# Fitting a helical minibinder to an AsnC-type protein

How can a binder cover a surface where greasy side chains sit beside polar groups that water already satisfies? That is the problem posed by this site on an HTH asnC-type domain-containing protein from Alphaproteobacteria, where a helix, strands and a loop meet.

Target sequence: MRSAVCRRLGLRNDGELDAIDRKLLALLQANARASFTALARGAGLSRTAIQERMARLERDGTILGYSARLADRPKAPATRAVLSLRIRTRPCATVLDRFRHWPEIVACYSLAGPVDAMLIVETQDAPALSRLVDRLSAVPGVGEIETAPILAESAGSS

Starting binder, 87 residues: SKLSKKEIKKGEKVIKRLMKKYKKKGDEKTYKFLKKNLKTFRVAVKYNKFDQAGNWLKFQYHQNKSKRIRKIIIILLSYIIIIILLQ

The two are predicted to dock like this:
């Protein structure tokens, strides 16, 4: 629910979600293909009210977009791996900034623990993965790299 | 298929035989390499992901300069390729 104070002052708080917004977002996270009719029923609103809220949530960047989860299928040969990195120098963020935007790096996670960072990487083939690991090893501050293949991926919780 | 299951069993037996060989020789590096690849092979069997296991072996070939380990990789890749072809 939006703050009553903001409504009384005629102000919009683009970062504030009301209870209906949160419920709508939860319904969409469960089923992004839910019809406006189903969303309206789930949130207790008219179809028109749902459409207006959806438009606002998309416009203000609360909803960045929609995507499909795909089963494993080859479009082109892809080599996927998890890289676990130790970073010798502090702050770790400075070292990570040197490579986290590289196109092969799908995700970069800073970790609390003996491993400082974990990368999800994707390359066109195995030689490309080997070159990526060598490039990462050459980055100042990067220590040991442990590479593990991604053999299977399970989508979400049941 | 029945033929791919037979070849899978052969592949696992070869890895185990090589592990025993290099443990007896005291080659800890080769033994540890084989142990990690036995785990990867079993996961590949569980999820039927031999293409990914093959790509992993190719990566290890490029990362490892040991002639002994590279020869073992070629042996293991030959089993992976045959398993894929039989499916």
């Amino acid at each position: 629910m939006r703050s009553a104070v903001c409504r009384r002052l005629g102000l919009r708080n683009d970062g504030e979600l009301d209870a209906i917004d949160r419920k709508l977002l939860a319904l969409l996270q469960a089923n992004a293909r839910a019809s406006f009719t189903a969303l309206a029923r789930g949130a207790g609103l008219s179809r028109t009210a749902i459409q207006e809220r959806m438009a606002r949530l998309e416009r203000d960047g609360t909803i960045l977009g929609y995507s499909a989860r795909l089963a494993d299928r080859p479009k082109a040969p892809a080599t996927r791996a998890v890289l676990s990195l130790r970073i010798r120098t502090r702050p770790c963020a400075t070292v990570l900034d040197r490579f986290r935007h590289w196109p092969e790096i799908v995700a970069c996670y800073s970790l609390a623990g003996p491993v400082d960072a974990m990368l999800i990487v994707e390359t066109q083939d195995a030689p490309a993965l080997s070159r990526l690991v060598d490039r990462l090893s050459a980055v100042p501050g990067v220590g040991e790299i442990e590479t593990a293949p991604i053999l299977a991926e399970s989508a979400g919780s049941s | 298929s029945k033929l791919s299951k037979k070849e899978i069993k052969k592949g696992e037996k070869v890895i185990k035989r090589l592990m025993k060989k290099y443990k007896k020789k005291g080659d800890e590096k080769t033994y540890k390499f084989l142990k990690k690849n036995l785990k990867t092979f079993r996961v590949a069997v569980k999820y039927n992901k031999f293409d990914q296991a093959g790509n992993w072996l190719k990566f290890q070939y490029h990362q490892n300069k040991s002639k002994r380990i590279r020869k073992i990789i070629i042996i293991l890749l030959s089993y992976i390729i045959i398993i894929i072809l039989l499916q």

All structures here are computed predictions, and all outcomes come from scoring their interfaces, not from measurement. Each variant is made from, and compared with, the incumbent: the best design so far. The starting binder cannot be placed reliably on the target.

## The binder's second and third helices

Problem: What does H62→N do in binder helix 3?

Solution: Computed binding goes down, and the starting design stays. Neither version has a dependable pose, so contacts cannot explain the drop.

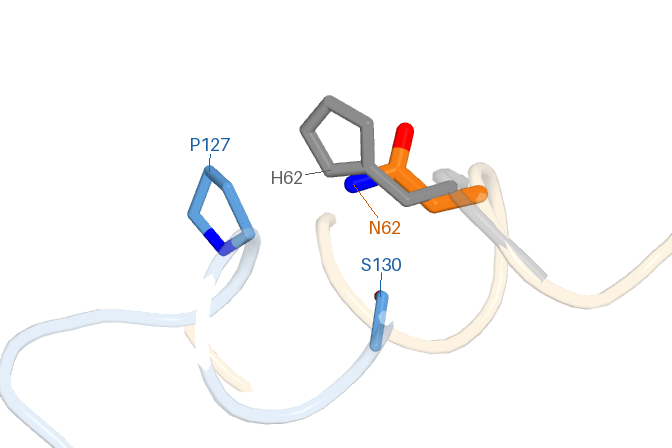
H62→N, with the old side chain gray, the new one orange, and target P127 and S130 blue. These views use one predicted model apiece and draw its polar contacts as dashes; the text follows the consensus of the predictions, so the two can differ.

Problem: How does T40→I fare in helix 2?

Solution: It scores about level with the incumbent and is not kept. Trading a hydroxyl for more hydrocarbon leaves the placement uncertain.

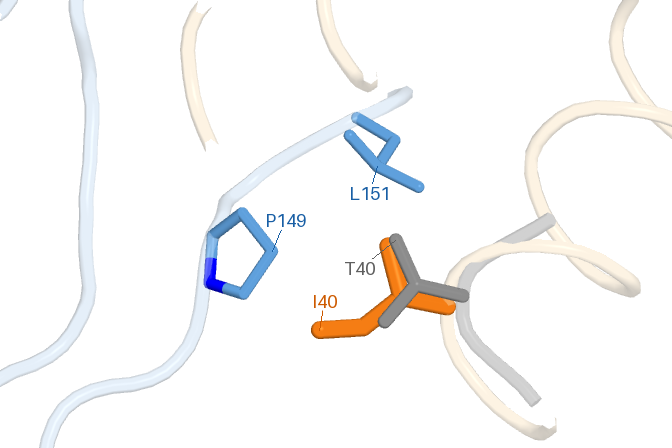
T40→I with target P149 and L151.

Problem: What follows from Q60→L/H62→F in helix 3?

Solution: The pair is predicted to improve binding and becomes the incumbent. A credible pose emerges, with F62 against target P127 and L60 making no consistent contact. Covering proline's nonpolar ring plausibly helps, but neither mutation is tested alone.

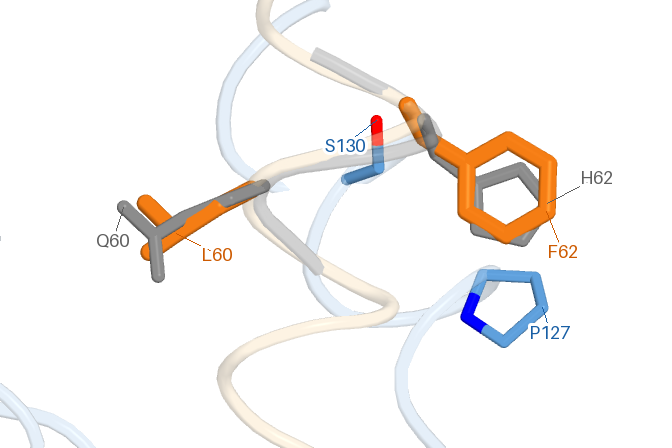
Q60→L/H62→F with target P127 and S130.

Problem: What about V43→A/N55→D, in helices 2 and 3?

Solution: Computed binding hardly moves, and the incumbent stays. Alanine loses most of valine's contact with target L151, while position 55 remains marginal. Binder K36 gains a hydrogen bond to the backbone of target T147, perhaps offsetting the loss.

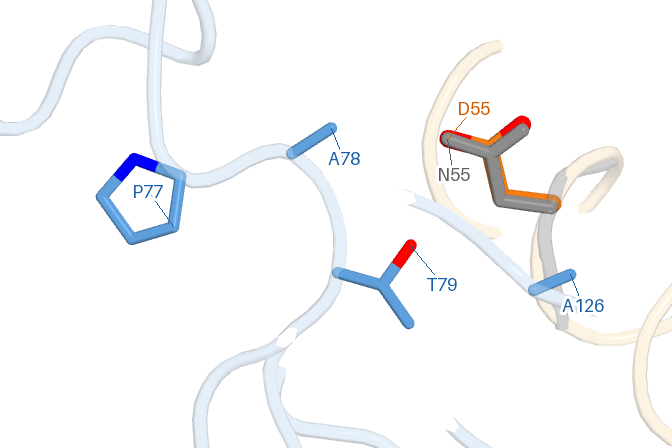
N55→D with target P77, A78, T79 and A126.

## Opposite the target helix

Problem: What happens with F62→R in helix 3?

Solution: The variant scores far below the incumbent and is dropped. Phenylalanine rests on target P127, whereas arginine leaves no reliable pose. A charged group probably suits this nonpolar spot poorly.

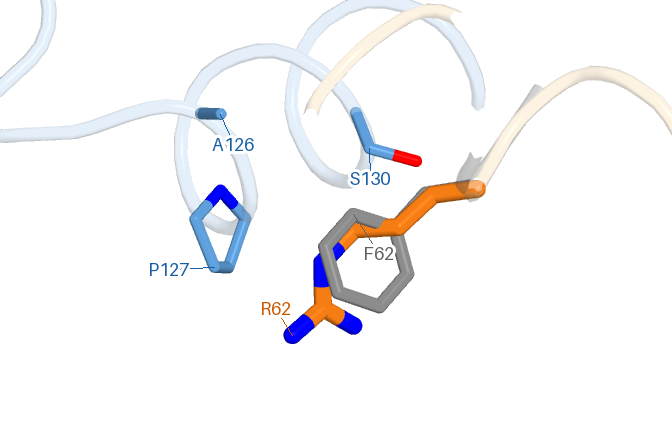
F62→R with target A126, P127 and S130.

Problem: What happens with F62→L at the same position?

Solution: Computed binding goes up sharply, and L62 is carried forward. Leucine keeps the contact with target P127 and adds S130. Both side chains are hydrophobic, so the branched shape likely fits better than the flat ring.

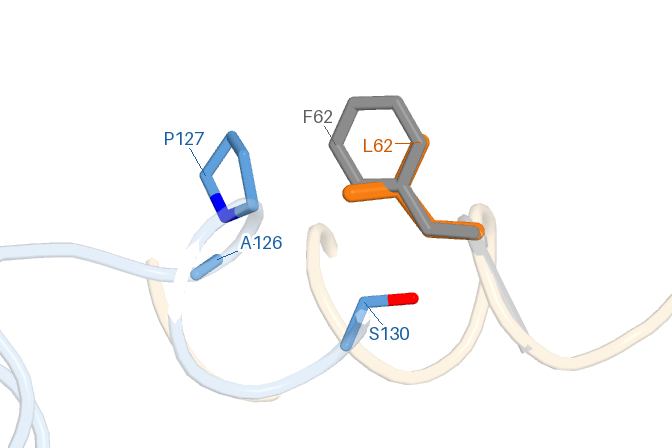
F62→L with target A126, P127 and S130.

## The target loop and the interface rim

Problem: How does T40→V/K49→A/G54→K fare, spanning helix 2, the connecting loop and helix 3?

Solution: It scores above the incumbent and replaces it. Glancing contacts become closer ones: V40 lies against target P149 and L151, and A49 against L151. K54 has no lasting partner. Meanwhile, binder W56 loses contact with target A81 and L129, and binder F59 with target A126. Better nonpolar coverage of the loop may outweigh those losses, though no mutation can be credited alone.

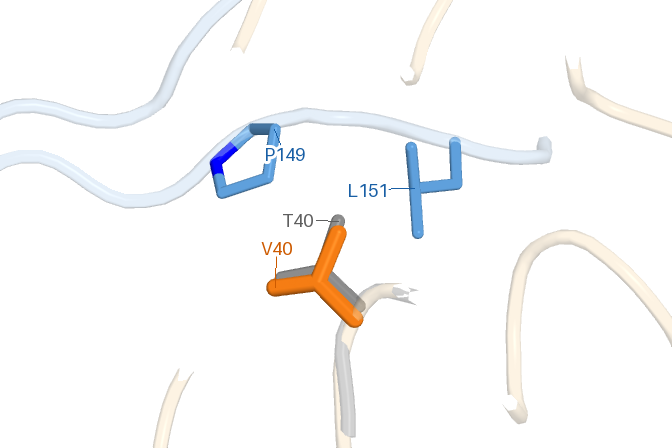
T40→V with target P149 and L151.

Problem: What does K58→L do in helix 3?

Solution: Predicted binding is essentially unchanged, so K58 stays. Either side chain only grazes target A126, presumably leaving leucine little to bury.

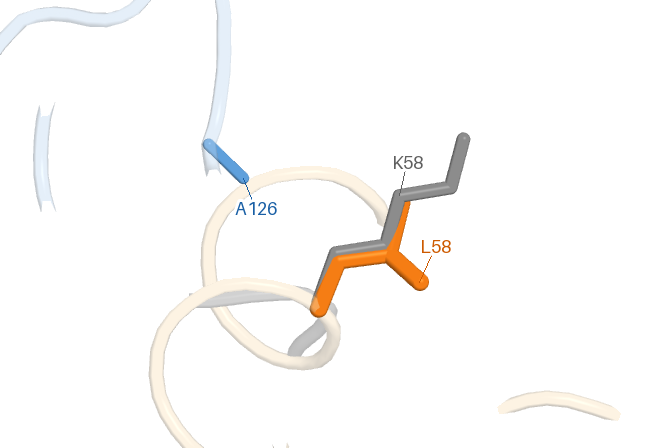
K58→L with target A126.

Problem: What is the effect of Q52→I, early in helix 3?

Solution: It is predicted to impair binding and is discarded. Both residues lean on target L151, so the contacts do not explain the loss.

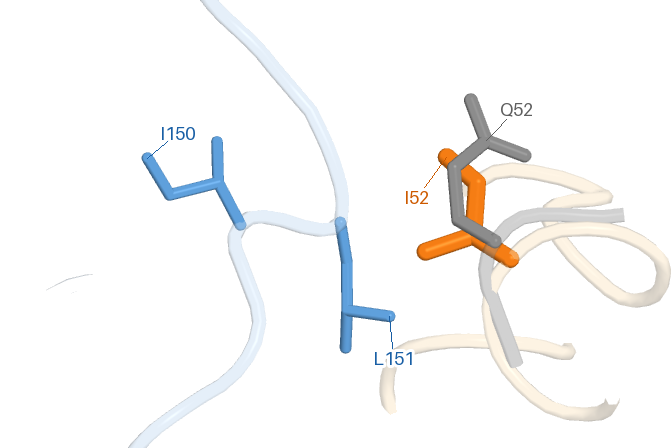
Q52→I with target I150 and L151.

Problem: What comes of V43→A/Y47→F/A49→L, in helix 2 and the following loop?

Solution: Computed binding goes down steeply, and the incumbent holds. L49 reaches target A152 as well as L151, but position 47 loses its hold on A152. Target L151 also loses binder Q52 and most of its contact with position 43. One larger side chain apparently cannot replace several fitted ones, and may crowd them.

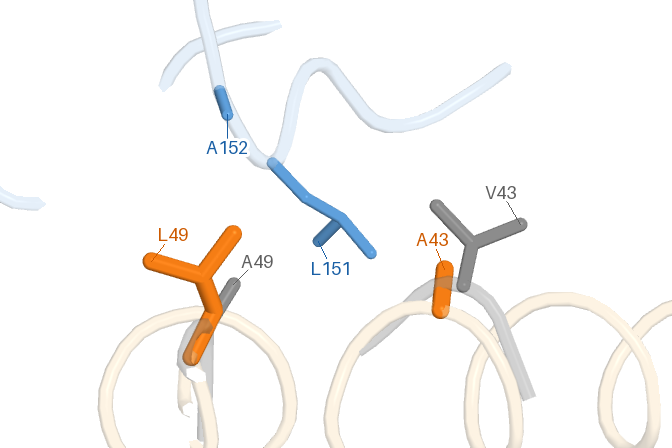
V43→A/A49→L with target L151 and A152.

Problem: Where does A53→L/I73→V, in helices 3 and 4, rank?

Solution: It scores above the incumbent, and both mutations are kept. Position 53 only brushes target L151 before and after, and position 73 makes no regular contact, so the gain has no evident source at the interface.

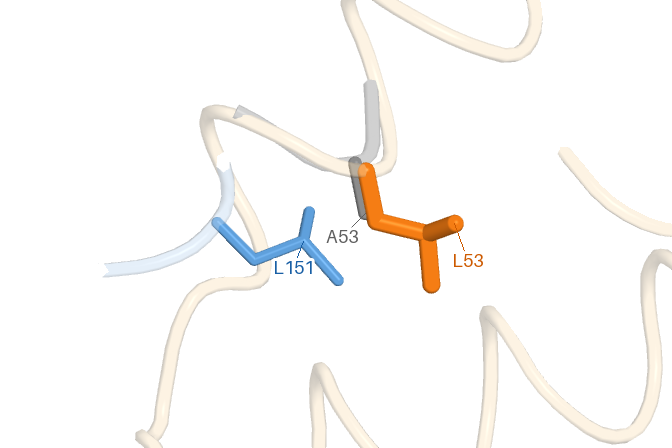
A53→L with target L151.

## Across the target's helix, strand and loop

Problem: What does V40→I/Y47→L/F59→H do across helices 2 and 3?

Solution: It is predicted to impair binding severely and is set aside. Binder F59 covers target L129, S130, V133 and T147; histidine keeps L129 and S130 and hydrogen-bonds to the serine, while binder Q63 loses a bond to it. I40 sits closer to target P149, but L47 only skims A152, where tyrosine sat snugly. Lost aromatic packing probably costs more than the new contacts repay.

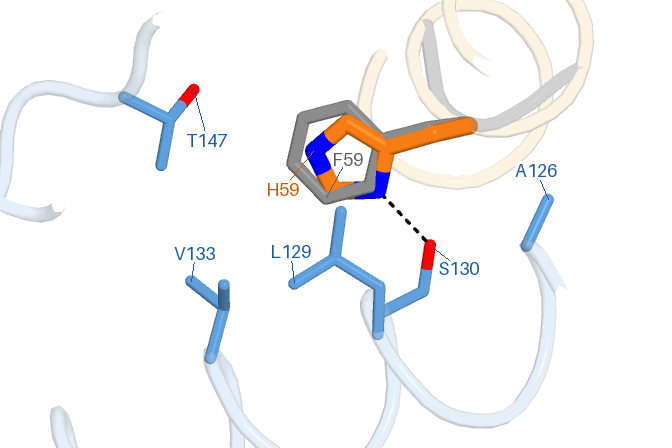
F59→H with target L129, S130, V133 and T147.

Problem: How does K58→E/L62→D/S78→K fare in helices 3 and 4?

Solution: It scores far below the incumbent, which stays. D62 keeps target S130 but loses P127. Binder position 58 remains peripheral, and 78 still has no stable contact. Aspartate is a likely culprit, since arginine and asparagine also fare poorly at 62, but it is not isolated here.

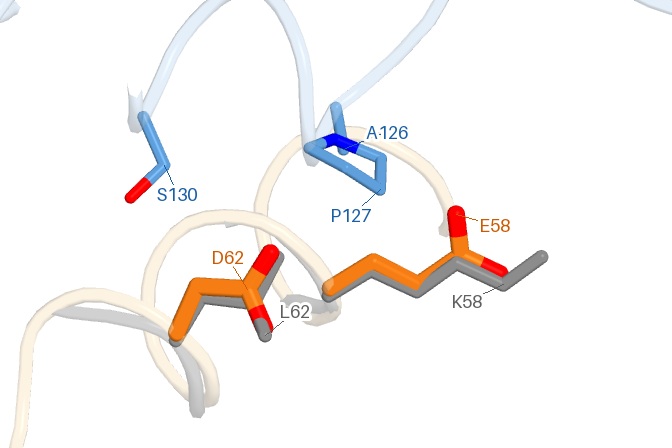
K58→E/L62→D with target A126, P127 and S130.

Problem: What follows from A49→F/F59→N/Q63→W, in the binder's loop and helix 3?

Solution: Computed binding goes far down, and nothing is kept. The binder can no longer be placed with confidence. Asparagine lacks F59's broad nonpolar face, and tryptophan is unlikely to reproduce Q63's hydrogen bonds to target S130 and D134. Extra bulk beside target L151 may also contribute.

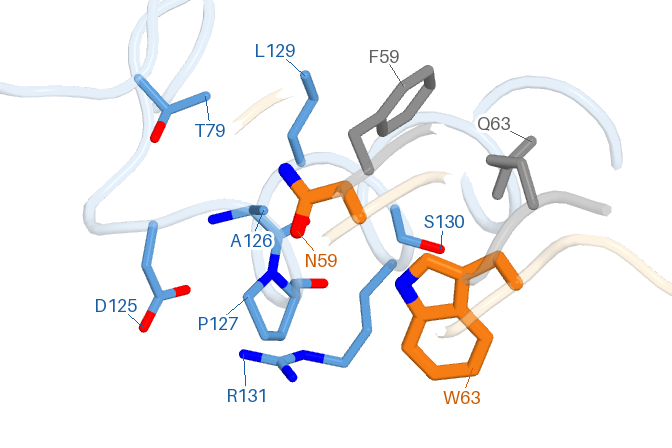
F59→N/Q63→W laid onto the incumbent's pose, with target A126, P127, L129 and S130.

Problem: What about A49→L/L53→K, where the binder's loop meets helix 3?

Solution: The pair scores far below the incumbent and is rejected. A49's close contact and L53's light contact with target L151 give way to an uncertain pose. Bulk at 49, charge at 53, or both could be responsible.

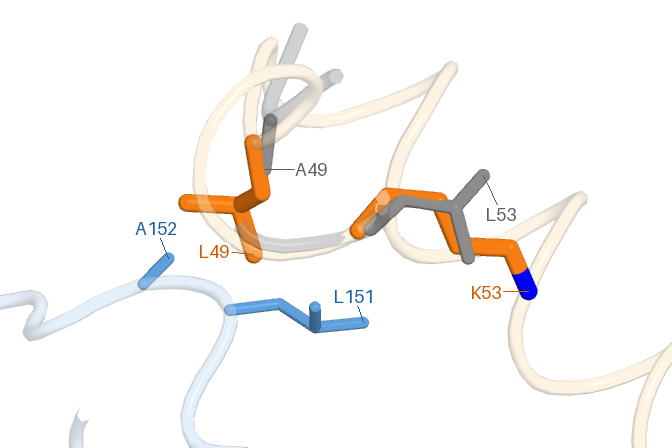
A49→L/L53→K laid onto the incumbent's pose, with target L151 and A152.

## The whole interface

The best design carries T40→V/K49→A/A53→L/G54→K/Q60→L/H62→L/I73→V. It scores far above the start and has a confidently predicted interface.

Final sequence: SKLSKKEIKKGEKVIKRLMKKYKKKGDEKTYKFLKKNLKVFRVAVKYNAFDQLKNWLKFLYLQNKSKRIRKIVIILLSYIIIIILLQ

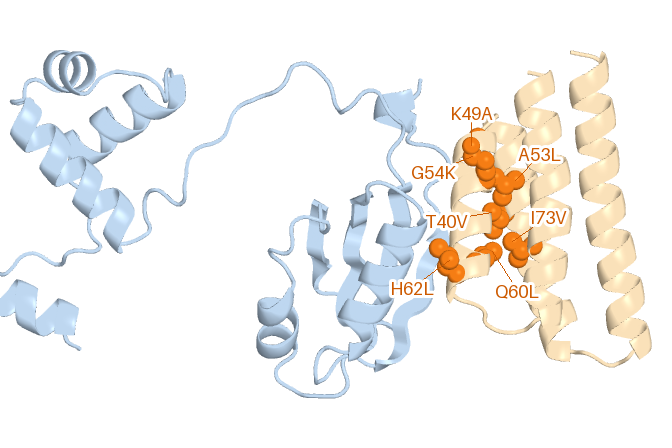
The final complex, with the target pale blue, the binder pale orange, and side chains that differ from the start as orange spheres.

Along the target helix, the predictions favor shaped hydrophobic contacts beside a polar anchor. The clearest preference is leucine at binder position 62, against target P127 and S130. Binder F59 bridges the target's helix and strand, W56 covers target T147 to P149, and Q63 hydrogen-bonds to target S130 and D134. Support for F59 and Q63 comes from combined mutations, and W56 is never varied.

At target L151 and A152, the predictions favor a close-fitting cluster of binder V43, aromatic Y47, small A49 and Q52. They argue against polar or charged residues at 62 and isoleucine at 52. Less directly, they discourage polar replacements at 59 and bulk at 49. Added hydrophobicity alone, as at the rim position 58, brings no predicted gain.